Scientist: The starting design is an antibody Fv against a nuclear transport factor 2 family protein from Pseudomonadota.

Target: MQIQNHSDAVLIRTARAAQTAAIATGDFQAVASFWTEDITVRRALGQAVQGVKEALAALQPDDASVVPLVYQRETESVDVSADGLLAFEVGRWVGHPGEVQASPVIGGRYAAQWVKQDGRWRIRAEIFVALGKT

Starting design: VH: EVQLVESGGGLVQPGGSLRLSCAASGFTLDNRYTHWVRQAPGKGLEWVAYIYAYRGTTSYADSVKGRFTISADTSKNTAYLQMNSLRAEDTAVYYCAREPTSGMAIDFIHYWGQGTLVTVSS VL: DIQMTQSPSSLSASVGDRVTITCRASQSVSLYLAWYQQKPGKAPKLLIYSALILASGVPSRFSGSGSGTDFTLTISSLQPEDFATYYCQQSESTRYTFGQGTKVEIK

Predicted complex (target, then binder):
């Protein structure tokens, strides 16, 4: 049981890293594959989004003239429930203008609820907090 | 290419009504916040209202609440501002404006139309 | 509503001057603050968002600072194209508000 929860925590860290890589390359279908259909996000600086359609729309650039922030997230801890079906992640995030090699201009912390569905870990809810310039 | 084009401005008497349109192109306005911002001659910017058409969410400035109604027709990719019970102080250039997507963490008003003039005068 | 107060209301400056404009919110808006530039007869143009972040295509002489209630827009070396009116705007509330504006004039 404790070994399985450690393994689940590693799977969640791996999923977060894969999603972060997908954000950096603009692979928004891959990003969305880590969400539940009822994903909710309380944005750090912006309106909350509910559901995959809104979350995808929030990530997709409107046109090529806008240089988006590229978000990088790093997991600090993952706590898995006793039954192995729920998890609580906390981490740090930064936003880079245009590419991950640029100096970040803002950052903070986040928390996420993960759920295990059909053997896969998916994010059900996220809360982002901006803590200032980095 | 994102574009916002306002129309429907003109001269109207106090107590009258007018409907402004904001035609959007280069994006679907359904999952975006669309704003109206006005500017009286020689004065500063005043936010008027927004709509998020996907959920039907609206917000209004106190100065227009109860008199103005913002709406959207997603099949025409167009937002509207219905202005009733117009007053002289509603005289302004009305801009349609929009928040882009900037990821999950941050939003802001980035795109602006050219504005349409509403004059409320007897 | 959250009142946004800019200082000064107007200023005169020469090309090359460092210009500082402040904006104070009546309550905390965290980092939900943007700066806009507007020239006569034109729509506003976004300069700074999230109090700190330079918008795409905006020259690096522009910078923003502050959080909470006190914010500053700085132009490090004023250029001829920077003579305009500048507005701050909060989006922390569901009712957005603008500052009254700061006119930057040549002299």
């Amino acid at each position: 049981m404790q070994i399985q929860n450690h393994s689940d925590a590693v799977l969640i860290r791996t999923a977060r890293a894969a999603q972060t890589a997908a954000i950096a390359t603009g692979d928004f279908q891959a990003v969305a594959s880590f969400w539940t259909e009822d994903i909710t996000v309380r944005r750090a600086l912006g309106q909350a989004v509910q559901g995959v359609k809104e979350a995808l729309a929030a990530l997709q650039p409107d046109d090529a003239s806008v240089v988006p922030l590229v978000y990088q997230r790093e997991t600090e801890s993952v706590d898995v429930s006793a039954d192995g079906l729920l998890a609580f992640e906390v981490g740090r995030w930064v936003g880079h203008p245009g590419e991950v090699q640029a100096s970040p201009v803002i950052g903070g912390r986040y928390a996420a609820q993960w759920v295990k569905q059909d053997g896969r870990w998916r994010i059900r809810a996220e809360i982002f907090v901006a803590l200032g310039k980095t | 290419e994102v574009q916002l084009v306002e129309s429907g401005g003109g001269l109207v008497q106090p107590g009258g009504s007018l409907r402004l349109s904001c035609a959007a192109s280069g994006f679907t306005l359904d999952n975006r916040y669309t704003h109206w911002v006005r500017q009286a001659p020689g004065k500063g910017l005043e936010w008027v209202a927004y709509i998020y058409a996907y959920r039907g969410t609206t917000s209004y400035a106190d100065s227009v609440k109860g008199r103005f109604t913002i709406s959207a027709d997603t099949s025409k990719n167009t937002a509207y501002l219905q202005m009733n019970s117009l007053r002289a102080e509603d005289t302004a250039v009305y801009y349609c404006a929009r928040e882009p997507t900037s990821g999950m963490a941050i939003d802001f008003i980035h795109y602006w139309g050219q504005g349409t003039l509403v004059t409320v005068s007897s | 509503d959250i009142q946004m107060t800019q200082s000064p209301s107007s200023l005169s400056a020469s090309v090359g001057d460092r210009v500082t404009i402040t904006c104070r919110a009546s309550q905390s808006v965290s980092l939900y603050l943007a700066w806009y530039q507007q020239k006569p007869g034109k729509a506003p143009k976004l300069l700074i968002y999230s109090a700190l972040i330079l918008a795409s295509g905006v020259p690096s002489r522009f910078s923003g600072s502050g959080s909470g209630t006190d914010f500053t827009l700085t132009i490090s070396s004023l250029q001829p194209e920077d003579f305009a009116t500048y507005y701050c705007q909060q989006s922390e509330s569901t009712r957005y508000t603008f500052g009254q504006g700061t006119k930057v004039e040549i002299k």

How does it sit?

Colleague: Every structure and effect on binding here is computed, not measured. Numbering runs sequentially along each chain; HC and LC mark the antibody's heavy and light chains, and unmarked residues are the target's. The HC loops meet the helix carrying K53, E54 and A57 and the loop carrying D62, while the LC rests against L45, V105, I106 and K133.

Scientist: HC R32 forms a salt bridge with D62. Does HC R32Y hurt binding?

Colleague: Yes, it is predicted to hurt. No reliable pose emerges, possibly because neutral tyrosine cannot replace the charge pair.

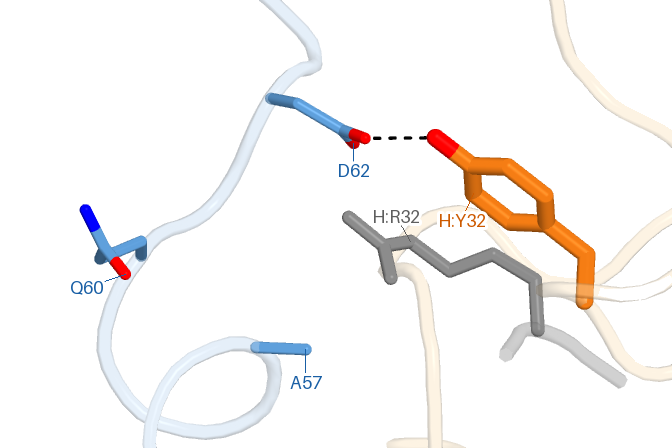
HC R32Y near target A57, Q60 and D62, with the old side chain gray, the new one orange and target residues blue. Here and below, any dashes link polar atoms that lie close in one sampled model; the text goes by what most predictions agree on, which may be fewer bonds.

Scientist: HC R98 also pairs with D62, HC G103 hydrogen-bonds to A58's backbone, and HC A105 grazes L45, G46 and Y71. What is your estimate for HC R98Y, G103V and A105D together?

Colleague: They likely impair binding. The modelled placement is uncertain. Losing a salt bridge may contribute, but no substitution can be singled out.

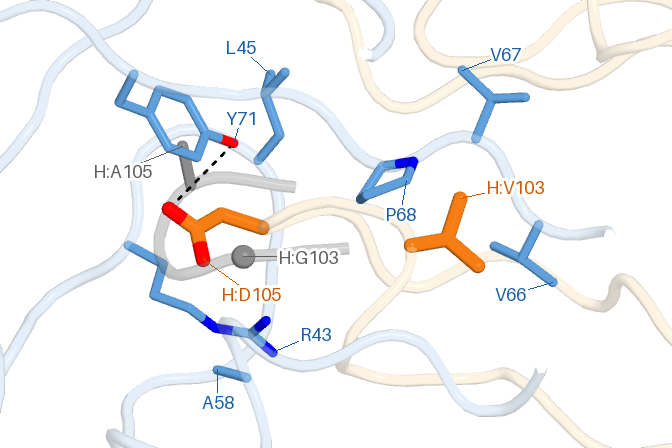
HC A105D and G103V near target R43, L45, A58 and Y71.

Scientist: Is HC A105L, at that lightly touching position, favourable or unfavourable?

Colleague: Favourable in the prediction, so this becomes the parent sequence. Leucine nestles against Y71, W93 and F128, and its backbone bonds to those of A44 and L45. It probably fills an aromatic pocket that alanine leaves empty.

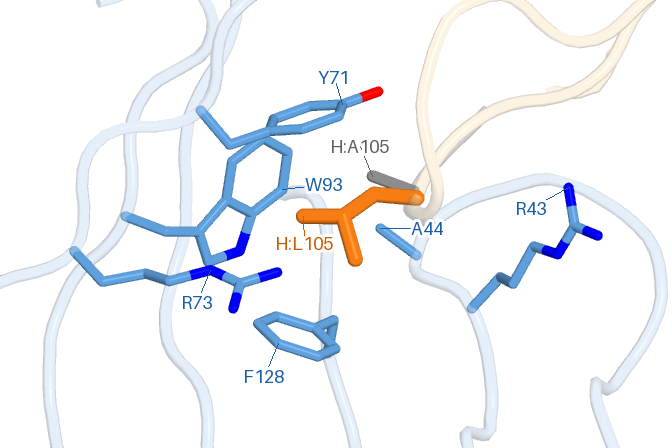
HC A105L near target A44, Y71, W93 and F128.

Scientist: HC Y52 lies against E54 and hydrogen-bonds to it. True or false: HC Y52F weakens binding.

Colleague: True, predicted binding weakens, with no dependable pose. The hydroxyl's bond may matter in this particular parent sequence.

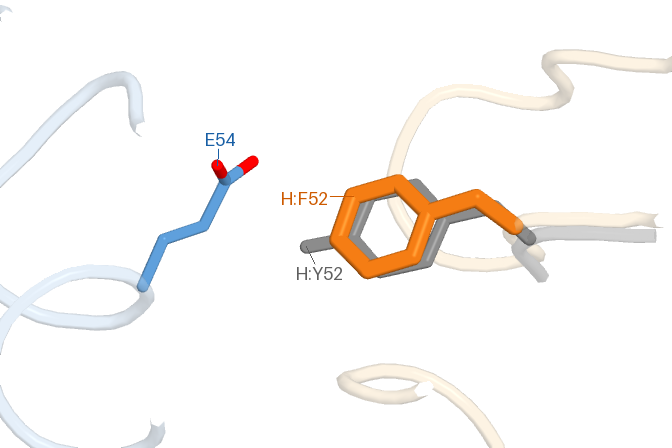
HC Y52F beside target E54.

Scientist: HC L105 occupies the pocket, HC H110 brushes V66, and LC Y32 contacts L45. Do HC L105F, HC H110R and LC Y32R hurt?

Colleague: No, predicted binding is essentially unchanged, and the parent sequence stays. Phenylalanine contacts A44, L45 and Y71 but loses W93, F128 and the backbone bonds. Both arginines only skim the target. Opposing effects could be cancelling.

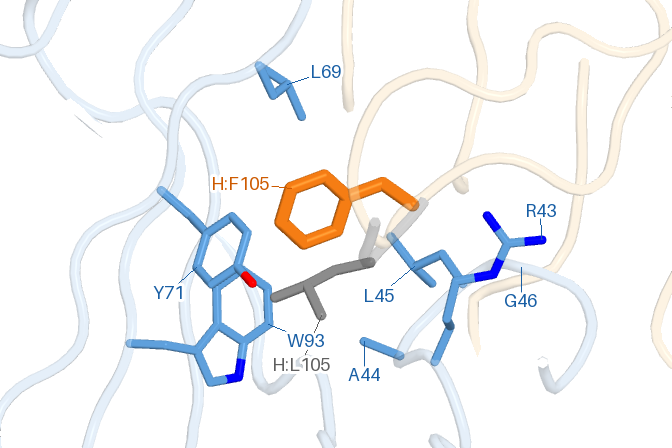
HC L105F near target A44, L45, Y71 and W93.

Scientist: HC M104 touches W35, V41 and L59, and its backbone bonds to R43. Estimate the effect of HC M104I.

Colleague: It likely impairs binding. Isoleucine trades those contacts for Y71, suggesting that the branched side chain settles poorly in the loop as it stands.

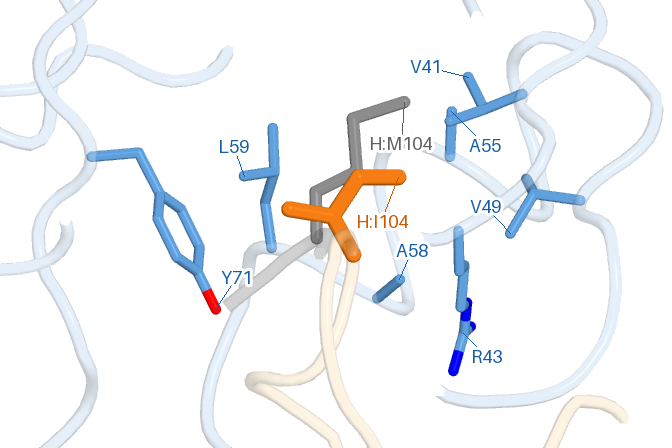
HC M104I near target V41, R43, L59 and Y71.

Scientist: LC L52 rests on G132 and K133. Is LC L52F favourable alongside HC M104G and LC Y32R, which replace that methionine and the tyrosine on L45?

Colleague: The set looks neutral in the prediction and is not kept. Glycine bonds to R43 and Q47, arginine to the R43 and G46 backbones, and phenylalanine meets V105, I106 and K133. These contacts may offset the lost methionine packing.

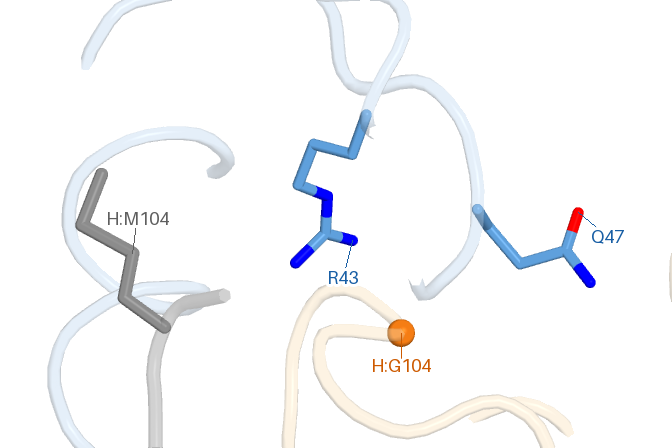
HC M104G near target R43 and Q47, with the old binder laid onto the new pose.

Scientist: HC L105 fills the pocket, HC I106 touches L45 and target I106 and bonds to L45's backbone, and LC S56 contacts V67. True or false: HC L105F, HC I106P and LC S56T weaken binding.

Colleague: True, predicted binding is far weaker, with no trustworthy pose. Proline lacks a backbone NH and could disrupt the pairing with L45, though its effect is not isolated.

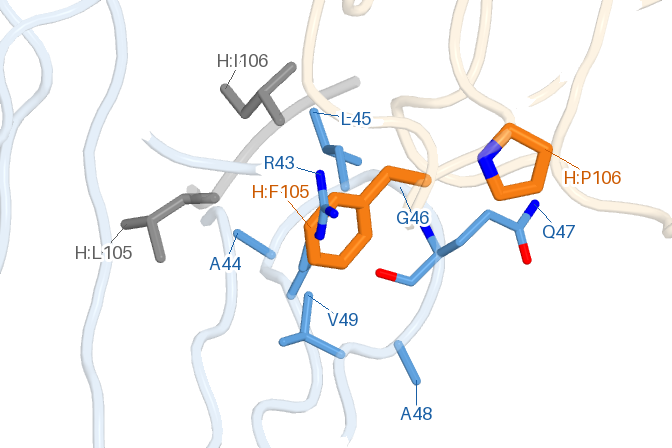
HC L105F and I106P near target R43 through V49, with the variant laid onto the earlier design's pose.

Scientist: LC Y32 still lies against L45. Does LC Y32R alone hurt?

Colleague: No, it is predicted to help, and it joins the parent sequence. Arginine also lies against L45, so the contacts do not explain the gain.

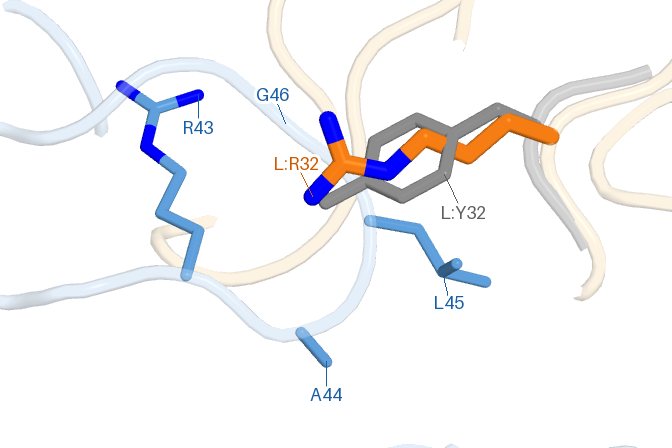
LC Y32R near target R43, A44, L45 and G46.

Scientist: HC N31 touches A57, HC S102's backbone bonds to Y71, and HC M104 contacts W35, V41 and L59. Your estimate for HC N31L, S102A and M104I?

Colleague: They likely improve binding, and all three carry forward. Leucine spans K53, E54 and A57, while alanine keeps the Y71 bond and adds L69. Isoleucine now meets W35, A55, A58 and L59, with backbone bonds to R43 and A58. Its fit seems to depend on its surroundings, but the credit cannot be divided.

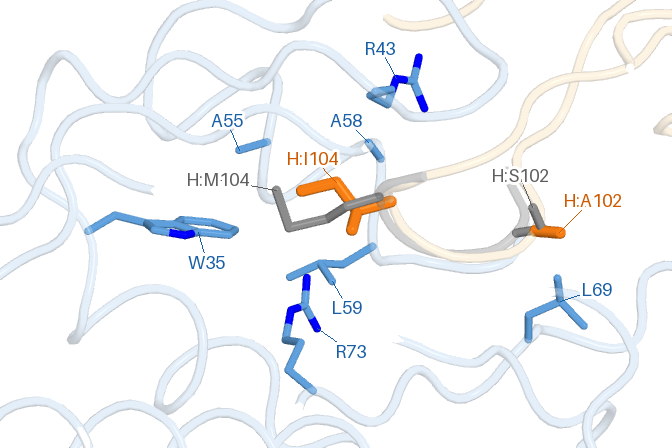
HC M104I and S102A near target W35, A55, A58, L59 and L69.

Scientist: HC H110 hydrogen-bonds to S65 and touches V66. Is HC H110Y favourable or unfavourable?

Colleague: Neither; it is predicted to be neutral, so histidine stays. Tyrosine keeps V66 but loses the S65 bond, which appears dispensable.

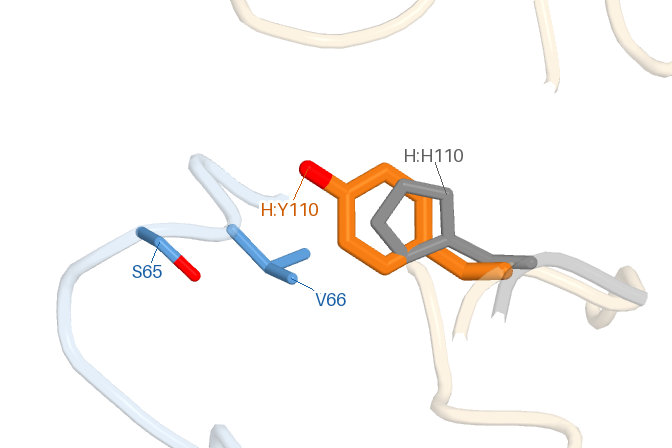
HC H110Y near target S65 and V66.

Scientist: LC R95 makes no lasting target contact. True or false: LC R95P weakens binding.

Colleague: False; computed binding barely shifts, and the variant is set aside. Proline makes no lasting contact either, probably explaining the tolerance.

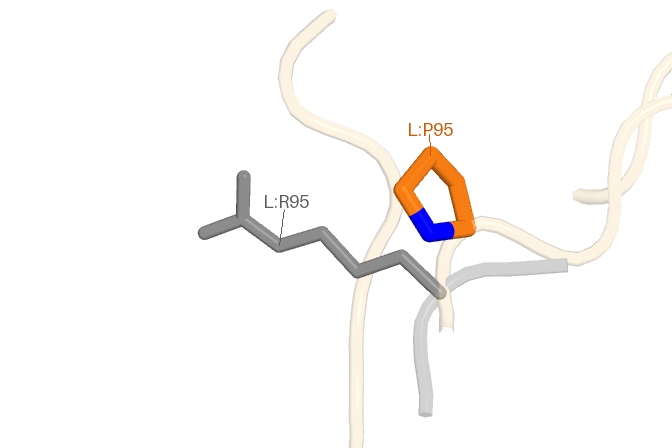
LC R95P, with no target residue close enough to draw.

Scientist: HC Y33 touches Q47. HC D107 forms a salt bridge with R43, contacts G46 and bonds to the L45 and Q47 backbones. Do HC Y33I and D107N hurt?

Colleague: Yes, modelled binding suffers. Isoleucine hardly reaches Q47, and asparagine retains only the Q47 bond. Losing the charge, the aromatic packing or both could be responsible.

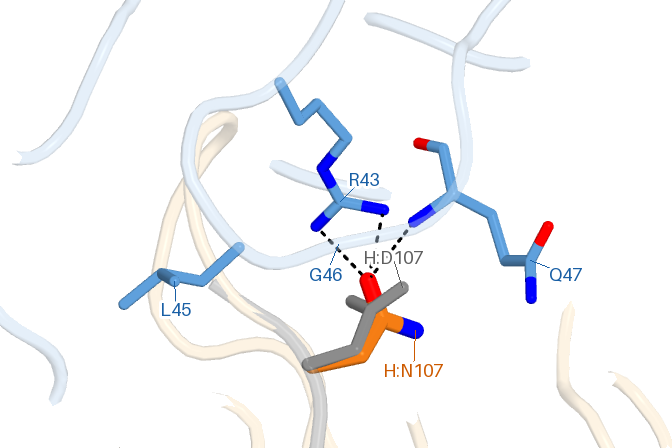
HC D107N near target R43, L45, G46 and Q47.

Scientist: HC Y52 still bonds to E54, and HC P100 rests on V66. Estimate the effect of HC Y52F with P100A.

Colleague: The pair likely improves binding and enters the parent sequence. Phenylalanine stays against E54, alanine grazes D62 and V66, and HC T101 regains a backbone bond to D62. HC Y52F alone scores worse in an earlier parent sequence, so a more flexible loop or the intervening substitutions may make the difference.

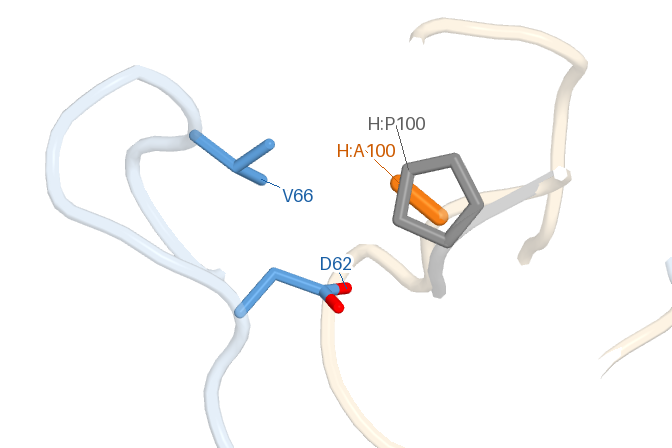
HC P100A near target D62 and V66.

Scientist: HC L105 sits against Y71, W93 and F128, while LC S50 skims L45 and target I106. Are HC L105I and LC S50R favourable together?

Colleague: Unfavourable, by the prediction. Isoleucine keeps the pocket contacts and backbone bonds, and arginine adds a bond to L45's backbone, so these contacts leave the decline unexplained.

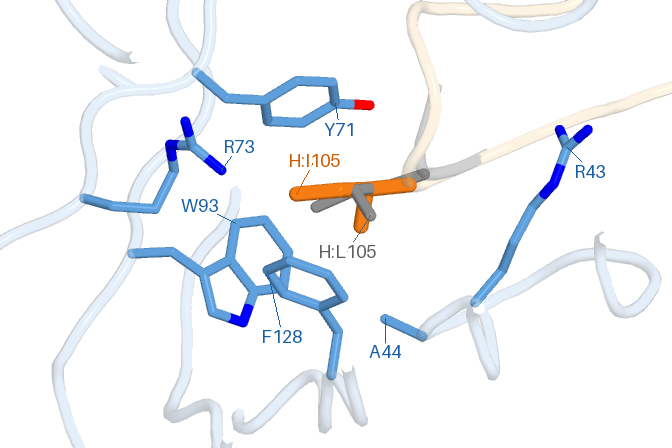
HC L105I near target A44, Y71, W93 and F128.

Scientist: HC G103 now lightly touches A58, P68, L69 and Y71. True or false: HC G103P weakens binding.

Colleague: True, weaker binding is expected. Proline meets L59 and P68 and bonds through its backbone to Y71, but HC T101 loses its bond to A58. The loop may need glycine's flexibility.

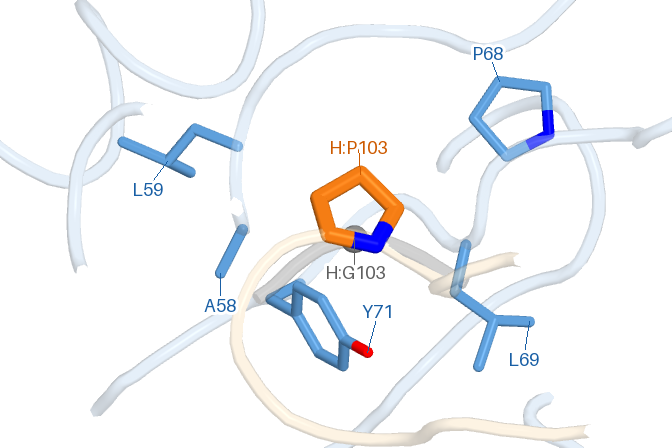
HC G103P near target A58, L59, P68, L69 and Y71.

Scientist: Which design is best overall?

Colleague: The one with HC N31L, Y52F, P100A, S102A, M104I and A105L, plus LC Y32R. Its predicted binding is far better than the starting design's, and its interface is modelled confidently.

Final design: VH: EVQLVESGGGLVQPGGSLRLSCAASGFTLDLRYTHWVRQAPGKGLEWVAYIFAYRGTTSYADSVKGRFTISADTSKNTAYLQMNSLRAEDTAVYYCAREATAGILIDFIHYWGQGTLVTVSS VL: DIQMTQSPSSLSASVGDRVTITCRASQSVSLRLAWYQQKPGKAPKLLIYSALILASGVPSRFSGSGSGTDFTLTISSLQPEDFATYYCQQSESTRYTFGQGTKVEIK

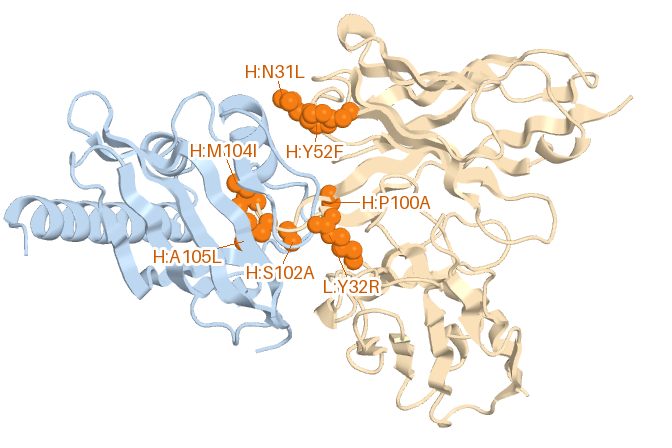
The final complex, with the target pale blue, the binder pale orange and changed side chains as orange spheres.

Scientist: What does this target want from a binder?

Colleague: The predictions favour a hydrophobic HC CDR3 tip: leucine at HC 105 against Y71, W93 and F128, and an aliphatic side chain at HC 104 reaching W35 and L59, with backbone bonds along A44 and L45. Around it they favour complementary charges, with HC R32 and R98 on D62, HC R55 on E54 and HC D107 on R43. They also prefer arginine to tyrosine at LC 32.

They argue against removing the charges facing D62 or R43, and against proline at HC 103 or 106, though some of that evidence comes from combined substitutions. HC M104I and Y52F are best judged in context, since each lowers predicted binding alone yet belongs to an improved variant.